Biochemist: The target is a cyclase from Anaerobacillus, and the binder is a nanobody, numbered here sequentially along its chain.
Target sequence: MFSGEFIYKTKLPIKKEVAWTFFNDISNLVRITTFPKITIVSHSGTKKGSVTELDLNFFLFSKKWTLTYIDVEKGEFFTDVSDTVPFPFKSWEHTHSFEEVGEETVMFDKVKFESYVPSFIAKIGLSIMFKGRQQSLKKHLPI
Starting nanobody: QVQLVESGGGLVQPGRSLRLSCAASGYTFSSGFLAWYRQAPGKQRELVASILMGKYPSYADSVKGRFTISRDNGKNTVYLQMNSLKPEDTAVYYCNVGFGDYWGQGTQVTVSS

Here is the predicted structure of the unmutated complex.
């Protein structure tokens, strides 16, 4: 069992309150993810203690992903945890935070994780995942 | 080959309006992000307005309430409606798509008596 910490920075040409509103809305995750296909099974909000259940369709099989929001400061950050993260992860804690720089925002994704693979391999996978999310924002919008 | 072509700039008096257009050509893509930047002489380029996924507009404090960003579904075109123009809005305005991947050549806006 391996532990690690990963940070990804995304520069967004939007004000902080707009960035927070966008990323705090789970329907936008669905909108920007082309694979796996995400279906919201249940969602009670993003307040502390809220639980969200997602179905991830990987074409040939599906996996349930359950998130719990454990800390939220509106406009500043929110943190979710999961122990149903897809392989190679056993569990993770993901903090989304936002810093306004001029008229733009730098978003930080900090992931503390446990994985079944060495941390450097897990970090490569996280880097690919977050780069993919950024590319989705650049290239494709549903409608 | 991606090209962005801005148009609609010019010389106008304070208080008047202009509408800038930016047409994309050479490559068909949907962008999650469309933006207008401006650069005044001797100043750094600054974000003026942006729209994320056609639904989340964002504006610099100096232009809120006066400028409106929009896009035309189906024409690969983004617009900036600039109302109540002030001398401090004088700058070259640049269209940007793809989070900085593609830039236009710019269009001059001059607001002067």
């Amino acid at each position: 069992m391996f532990s690690g910490e990963f940070i990804y920075k995304t520069k967004l040409p939007i004000k902080k309150e707009v960035a927070w509103t966008f990323f705090n809305d789970i329907s936008n995750l669905v909108r920007i993810t082309t694979f796996p296909k995400i279906t919201i099974v249940s969602h009670s909000g993003t307040k502390k203690g809220s639980v969200t259940e997602l179905d991830l369709n990987f074409f040939l099989f599906s996996k349930k992903w359950t998130l719990t929001y454990i800390d939220v400061e509106k406009g500043e950050f929110f943190t979710d945890v999961s122990d149903t993260v897809p392989f190679p992860f056993k569990s993770w804690e993901h903090t989304h935070s936002f810093e306004e720089v001029g008229e733009e925002t730098v978003m930080f994704d900090k992931v503390k994780f446990e994985s079944y693979v060495p941390s450097f391999i897990a970090k490569i996978g996280l880097s690919i995942m977050f780069k993919g999310r950024q590319q989705s924002l650049k290239k494709h919008l549903p409608i | 080959q991606v090209q962005l072509v801005e148009s609609g700039g010019g010389l106008v008096q304070p208080g008047r309006s202009l509408r800038l257009s930016c047409a994309a050509s050479g490559y068909t893509f949907s962008s999650g992000f469309l933006a207008w930047y401006r650069q005044a002489p001797g100043k750094q380029r600054e974000l003026v307005a942006s729209i994320l996924m056609g639904k989340y507009p964002s504006y610099a404090d100096s232009v809120k309430g006066r400028f409106t960003i929009s896009r035309d579904n189906g024409k690969n075109t983004v617009y900036l409606q600039m109302n109540s123009l002030k001398p401090e809005d004088t700058a070259v305005y640049y269209c940007n798509v793809g989070f900085g991947d593609y830039w236009g050549q710019g269009t001059q806006v001059t607001v002067s008596s």
Nothing here was measured in a laboratory: the structures are computed, and each effect is called from a prediction model's score for the interface. The first step changes the starting design at serine 31 to glutamate (CDR1), glycine 54 to arginine (CDR2) and phenylalanine 99 to valine (CDR3). How does it fare?

Structural biologist: The trio is predicted to weaken binding, so the starting design stays the best design so far. In its model, Phe99 lies against the target's Leu12, Pro13, Leu137 and Lys138, Ser31 only grazes Lys139, and Gly54 has no steady partner. The variant isn't placed reliably, so its new contacts can't be read. Valine's smaller side chain may cover less of that greasy patch, but the three substitutions can't be separated.

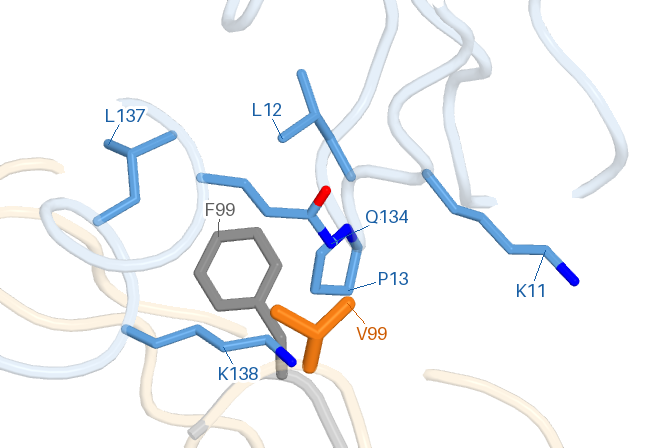
Phenylalanine 99 (gray) to valine (orange), laid onto the earlier design's pose, with the target's Lys11, Leu12, Pro13, Gln134, Leu137 and Lys138 in blue. Throughout, dashed lines are the polar contacts of just the one model drawn; the text counts only contacts that most of the models share.

Biochemist: Next, on the same design: serine 31 to aspartate, phenylalanine 33 to isoleucine in CDR1, and methionine 53 to phenylalanine in CDR2.

Structural biologist: This one ranks lower, and nothing is carried forward. Beforehand, Phe33 rests on the target's Pro13, while Met53 covers Phe22, Arg31 and Ile32. The model gives no dependable position for the replacements. Two of them swap one hydrophobic side chain for another, and the contacts don't explain the loss.

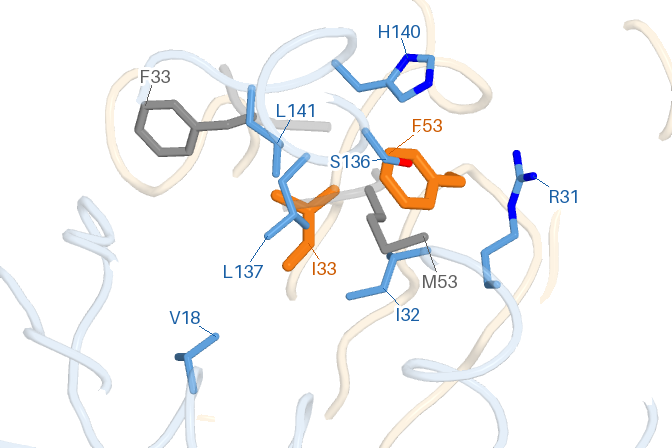
Methionine 53 to phenylalanine and phenylalanine 33 to isoleucine, with the target's Val18, Arg31, Ile32, Ser136, Leu137, His140 and Leu141.

Biochemist: What of serine 30 to asparagine (CDR1), tyrosine 56 to phenylalanine (CDR2) and glycine 98 to serine (CDR3)?

Structural biologist: Together they are predicted to be deleterious; the starting design still leads. Tyr56 sits against the target's Phe22 and Asn28 and hydrogen-bonds to Asn28. Ser30 and Gly98 make only slight contact, with Leu141 and Lys138. The new pose is too uncertain to interpret, but phenylalanine has no hydroxyl for that hydrogen bond, which may contribute.

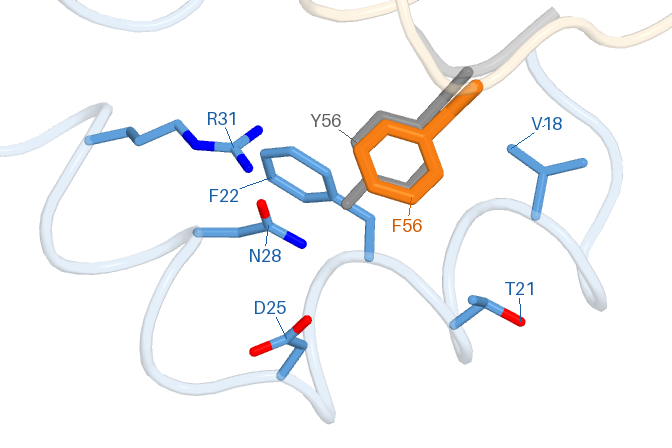
Tyrosine 56 to phenylalanine, with the target's Val18, Thr21, Phe22, Asp25, Asn28 and Arg31.

Biochemist: Then glycine 32 to proline, serine 58 to lysine and aspartate 101 to serine, in CDR1, CDR2 and CDR3 respectively?

Structural biologist: Inferior by the score, so it is set aside. In the parent, Gly32 brushes the target's Leu137 and Lys139. Ser58 meets Ile14 and Val18 and hydrogen-bonds to the backbone of Lys15, and Asp101 forms a salt bridge with Lys138. No trustworthy new contacts emerge. Charge is a plausible reason: the trio removes an acid facing one lysine and adds a lysine near another.

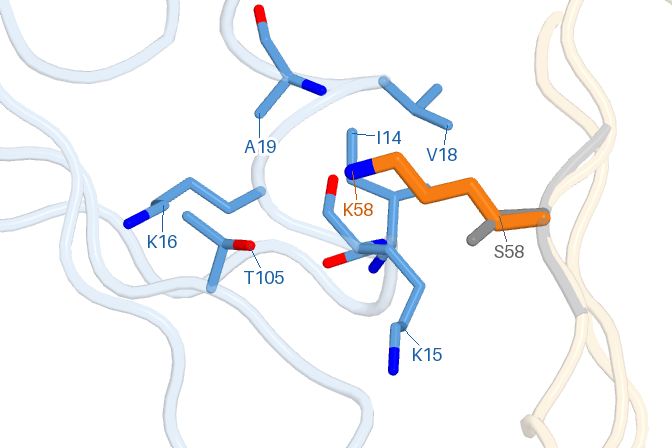
Serine 58 to lysine, laid onto the earlier design's pose, with the target's Ile14, Lys15, Lys16, Val18, Ala19 and Thr105.

Biochemist: The next step makes glycine 32 to arginine, glycine 54 to lysine and aspartate 101 to valine.

Structural biologist: The prediction is weaker binding, and the best design so far doesn't change. Gly32 and Gly54 offered little contact before, whereas Asp101 paired with the target's Lys138. The replacements have no reliable placement. All three make the binder more positive, which probably suits a lysine-rich surface poorly.

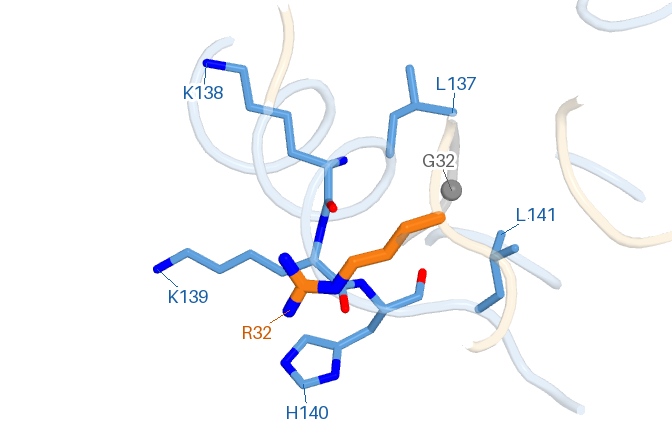
Glycine 32 to arginine, laid onto the earlier design's pose, with the target's Leu137, Lys138, Lys139, His140 and Leu141.

Biochemist: Now three in CDR2: serine 50 to threonine, leucine 52 to methionine and tyrosine 56 to arginine.

Structural biologist: The set ranks lower and is dropped. Originally Ser50 hydrogen-bonds to the backbone of the target's Pro13, Leu52 lies on Phe22 and Leu137, and Tyr56 engages Phe22 and Asn28. What replaces those contacts is unclear. Arginine lacks the aromatic ring tyrosine sets against Phe22, one possible cause among three.

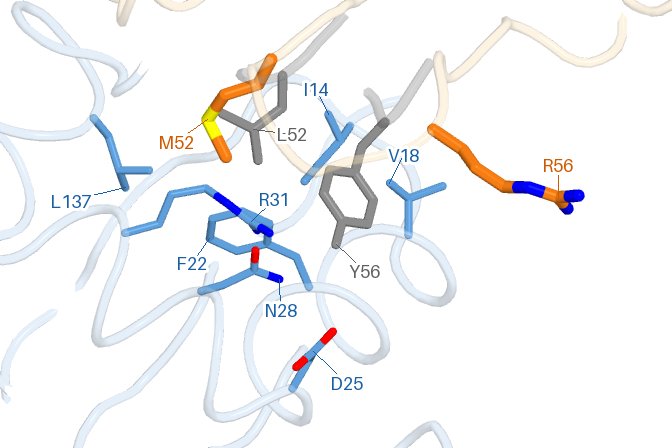
Leucine 52 to methionine and tyrosine 56 to arginine, laid onto the earlier design's pose, with the target's Ile14, Val18, Phe22, Asp25, Asn28, Arg31 and Leu137.

Biochemist: And leucine 52 to glycine, proline 57 to serine and serine 58 to glycine, again in CDR2?

Structural biologist: Predicted to be deleterious, leaving the starting design in front. Leu52 and Ser58 hold the contacts already described, while Pro57 just reaches the target's Val18. The variant's pose is not dependable. Still, glycine has no side chain to cover Phe22 or to bond to Lys15's backbone, so lost contact is a likely factor.

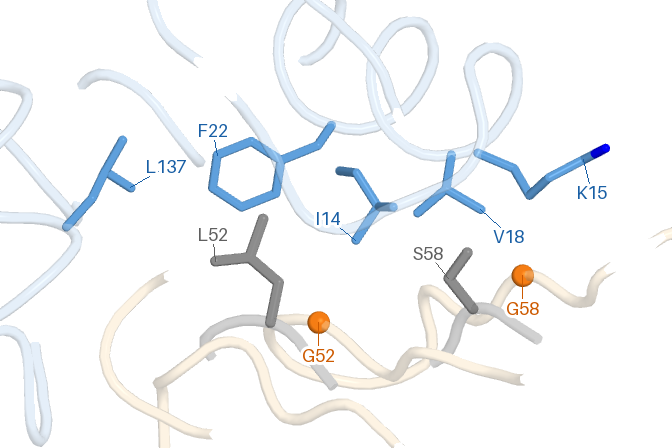
Leucine 52 to glycine and serine 58 to glycine, with the target's Ile14, Lys15, Val18, Phe22 and Leu137.

Biochemist: Consider serine 31 to aspartate, phenylalanine 33 to alanine and aspartate 101 to glutamate.

Structural biologist: The combination is predicted to be neutral, and it isn't carried forward. Here the new contacts are readable. Asp31 forms salt bridges with the target's Arg31 and Lys139, but Ala33 only skims Pro13 and Leu137, and Glu101 loses Asp101's steady contact with Lys138. Charge gained at one end may offset contact lost elsewhere.

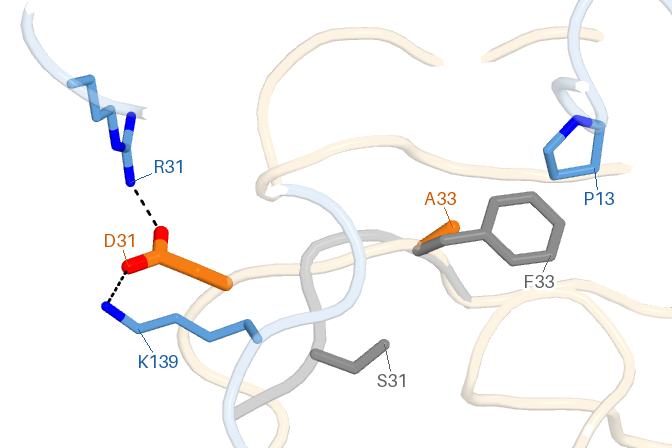
Serine 31 to aspartate and phenylalanine 33 to alanine, the old binder laid onto the new pose, with the target's Pro13, Arg31 and Lys139.

Biochemist: Next come serine 31 to glutamate, methionine 53 to serine and tyrosine 56 to tryptophan.

Structural biologist: By the score this is inferior, so the parent remains. Met53 had covered the target's Phe22, Arg31 and Ile32, and Tyr56 had bonded to Asn28. The model can't settle the new side chains. Small, polar serine is probably a poor match for Phe22 and Ile32, though its share of the loss is unknown.

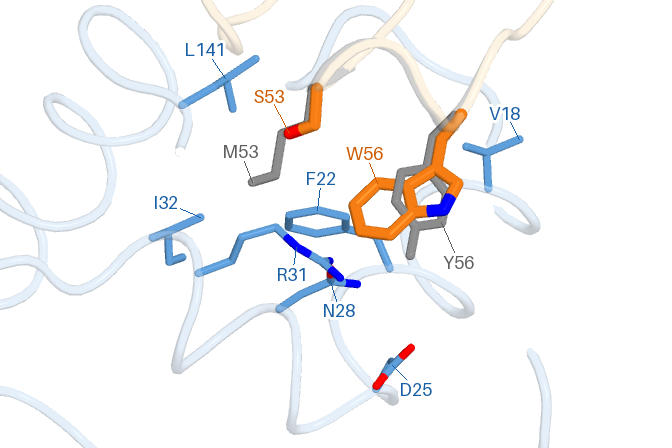
Tyrosine 56 to tryptophan and methionine 53 to serine, laid onto the earlier design's pose, with the target's Val18, Phe22, Asp25, Asn28, Arg31, Ile32 and Leu141.

Biochemist: How about glycine 32 to isoleucine, tyrosine 56 to threonine and proline 57 to arginine?

Structural biologist: Weaker binding is predicted, and the trio is discarded. It alters two light contacts, Gly32 with the target's Leu137 and Lys139 and Pro57 with Val18, plus the fuller one at Tyr56. Its own contacts remain unresolved. Threonine can hydrogen-bond but has no ring to lay on Phe22, which may matter.

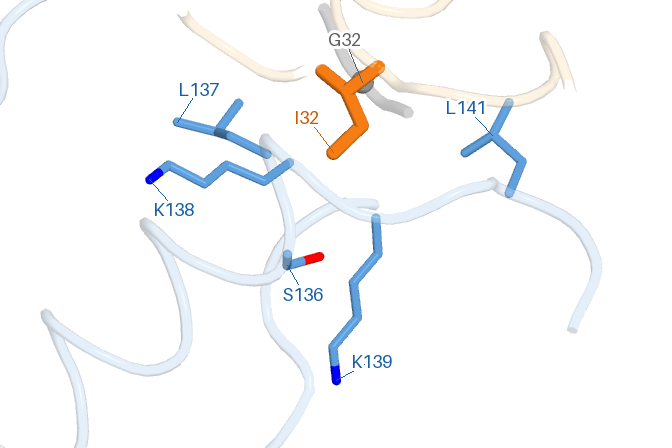
Glycine 32 to isoleucine, with the target's Ser136, Leu137, Lys138, Lys139 and Leu141.

Biochemist: A single substitution follows: serine 50 to aspartate, in CDR2.

Structural biologist: It is predicted to weaken binding, and with only one change the effect belongs to aspartate. Ser50's side chain hydrogen-bonds to the backbone of the target's Pro13; the replacement has no reliable pose. A charged group usually pays more than a small neutral hydroxyl for losing water, a possible reason. Serine 50 stays.

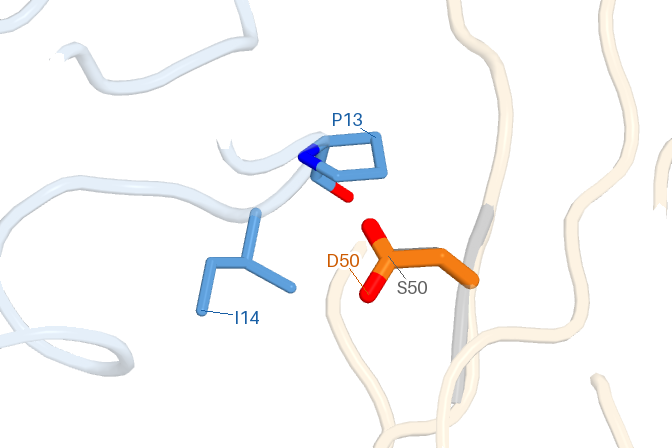
Serine 50 to aspartate, laid onto the earlier design's pose, with the target's Pro13 and Ile14.

Biochemist: Another single one, in CDR3: aspartate 101 to tryptophan?

Structural biologist: This ranks lower, so Asp101 is kept. It forms a salt bridge with the target's Lys138, which neutral tryptophan cannot do. That is the likeliest reason, although the variant's actual contacts are uncertain.

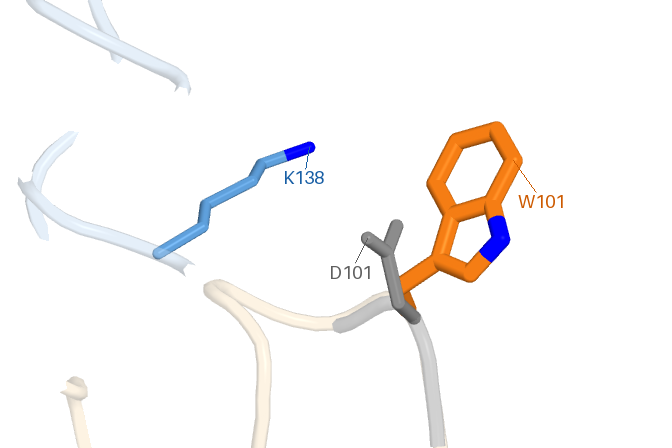
Aspartate 101 to tryptophan, laid onto the earlier design's pose, with the target's Lys138.

Biochemist: Then serine 30 to aspartate, glycine 32 to leucine and tyrosine 56 to asparagine.

Structural biologist: The three are predicted to be deleterious together, and the starting design still stands. Ser30 and Gly32 touch the target lightly; Tyr56 is the substantial contact, on Phe22 and Asn28. No clear pose replaces it. Asparagine is polar but not aromatic, so lost cover over Phe22 is a reasonable guess.

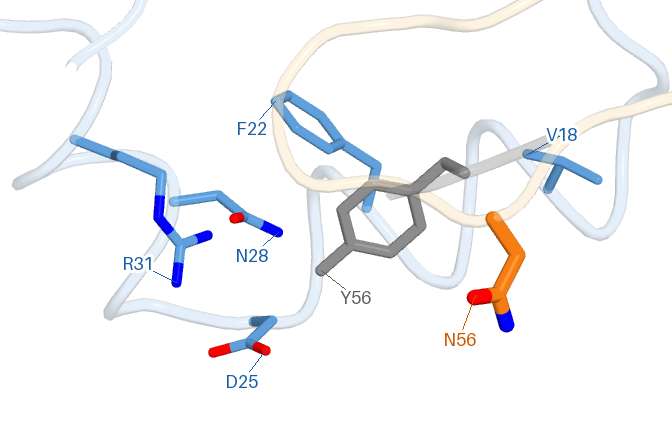
Tyrosine 56 to asparagine, laid onto the earlier design's pose, with the target's Val18, Phe22, Asp25, Asn28 and Arg31.

Biochemist: Now serine 31 to aspartate by itself.

Structural biologist: On its own it is predicted to strengthen binding, and it becomes the best design so far. Residue 31 still makes only slight contact with the target's Lys139, while the binder's Tyr102 now rests on His140. A negative charge near lysine probably helps, even without a defined salt bridge.

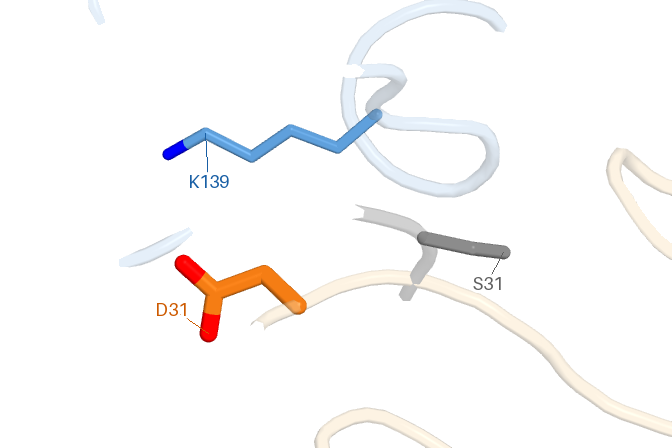
Serine 31 to aspartate, the old binder laid onto the new pose, with the target's Lys139.

Biochemist: With Asp31 in place, take tyrosine 27 to aspartate and glycine 32 to serine in CDR1, plus methionine 53 to isoleucine in CDR2.

Structural biologist: The trio is superior by the score and is carried forward. Tyr27 and Tyr102 both give up their contact with the target's His140, and Asp27 finds no steady partner. In exchange, Ser32 hydrogen-bonds to the backbone of Leu137 and Lys139 and meets Leu141. Ile53 keeps Phe22 and Arg31. Serine's added polar group may outweigh the losses, but no single change can take the credit.

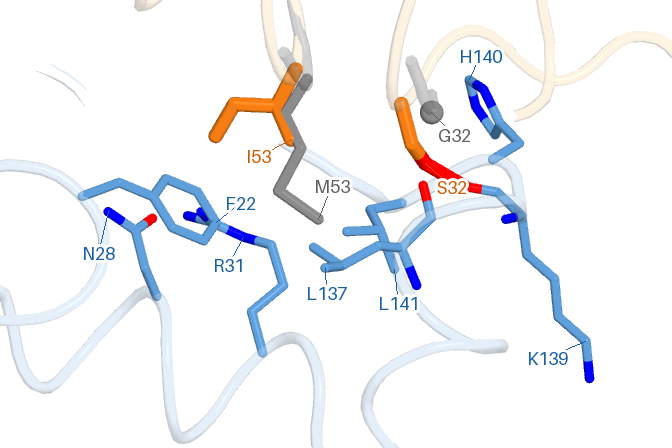
Glycine 32 to serine and methionine 53 to isoleucine, with the target's Phe22, Asn28, Arg31, Leu137, Lys139, His140 and Leu141.

Biochemist: On that design: serine 30 to glycine, leucine 52 to isoleucine and phenylalanine 99 to leucine.

Structural biologist: Together they are predicted to be beneficial, giving a new best design so far. Gly30 forfeits a hydrogen bond to the backbone of the target's Lys138, and Leu99 keeps Pro13, Leu137 and Lys138 but not Leu12. Ile52 holds Phe22 and adds Ile14, while Phe33 now reaches Leu12, Ile14 and Leu137. That extra hydrophobic contact may explain the gain, shared among the three.

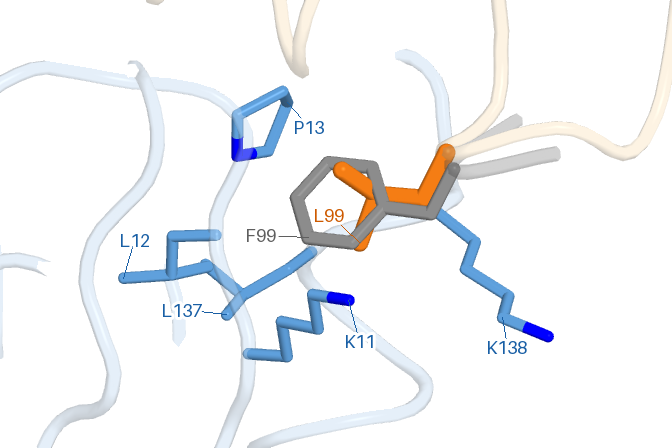
Phenylalanine 99 to leucine, with the target's Lys11, Leu12, Pro13, Leu137 and Lys138.

Biochemist: Next, aspartate 101 to glutamate alone.

Structural biologist: Its effect is predicted to be neutral, so Asp101 is retained. Glu101 makes only light contact with the target's Lys138, without the salt bridge, while Leu99 picks up Leu12. Keeping the negative charge near Lys138 may be why so little changes.

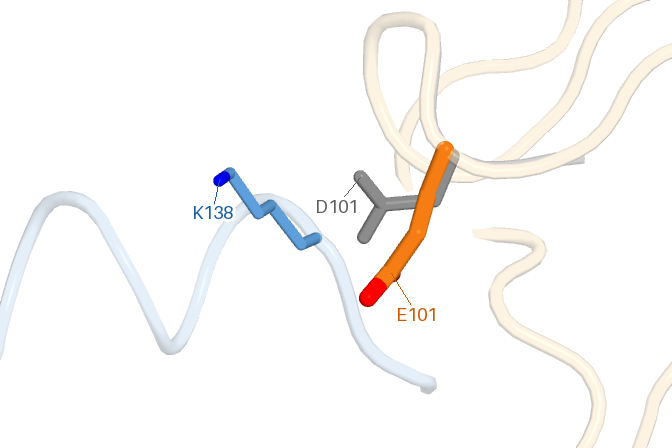
Aspartate 101 to glutamate, with the target's Lys138.

Biochemist: And phenylalanine 33 to alanine, proline 57 to threonine and aspartate 101 to glutamate, on the same parent?

Structural biologist: This ranks far lower, a large predicted loss, and is rejected. Phe33 had covered the target's Leu12, Pro13, Ile14 and Leu137; Ala33 just grazes Leu137. Thr57 keeps proline's faint contact with Val18, and Glu101 alone was neutral. Lost hydrophobic cover at 33 is therefore the leading suspect, though threonine 57 was never tested separately.

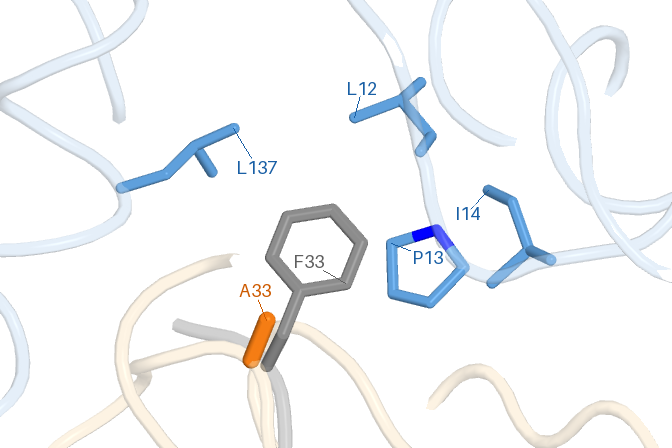
Phenylalanine 33 to alanine, with the target's Leu12, Pro13, Ile14 and Leu137.

Biochemist: Which design finishes as the overall best?

Structural biologist: The one carrying Asp27, Gly30, Asp31, Ser32, Ile52, Ile53 and Leu99. It is predicted to rank far above the start, with moderate confidence in its interface.
Final design: QVQLVESGGGLVQPGRSLRLSCAASGDTFGDSFLAWYRQAPGKQRELVASIIIGKYPSYADSVKGRFTISRDNGKNTVYLQMNSLKPEDTAVYYCNVGLGDYWGQGTQVTVSS

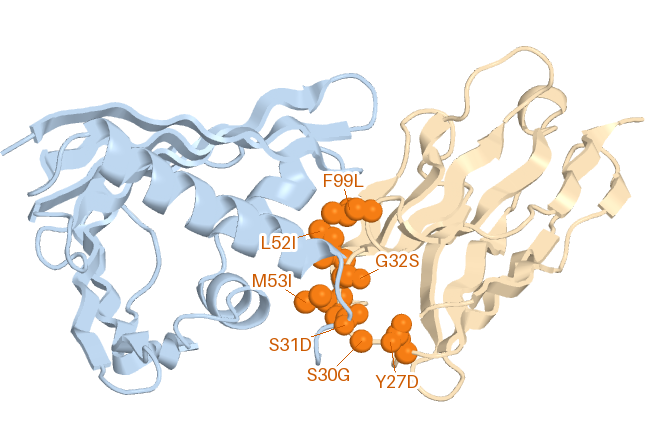
The whole final complex, target pale blue and binder pale orange, with side chains that differ from the start as orange spheres.

Biochemist: So what does this target want from a binder?

Structural biologist: The predictions favor a hydrophobic center with acids beside the lysines. Phe33, Ile52 and Leu99 cover the target's Leu12, Pro13, Ile14, Phe22 and Leu137. Alanine at 33 was tolerated in one early combination but not in a later one, so a large side chain there looks safer. Tyr56 is best kept: all five replacements sat in losing combinations, and none offered both its ring and its hydroxyl.

For charge, aspartate at 31 has support on its own. At 101, an acid is favored facing Lys138: glutamate was neutral, tryptophan worse. Small polar serines suit 50 and 58, where they bond to the target's backbone, and aspartate at 50 is best avoided. Serine at 32 came in with a winning group, so its own value is unproven.

Added arginine or lysine at 32, 54, 56, 57 or 58 appeared only in losing groups, which argues for caution near the target's Lys15, Arg31, Lys138 and Lys139. The binder's Lys55 still sits close to Arg31, and no step tested a replacement.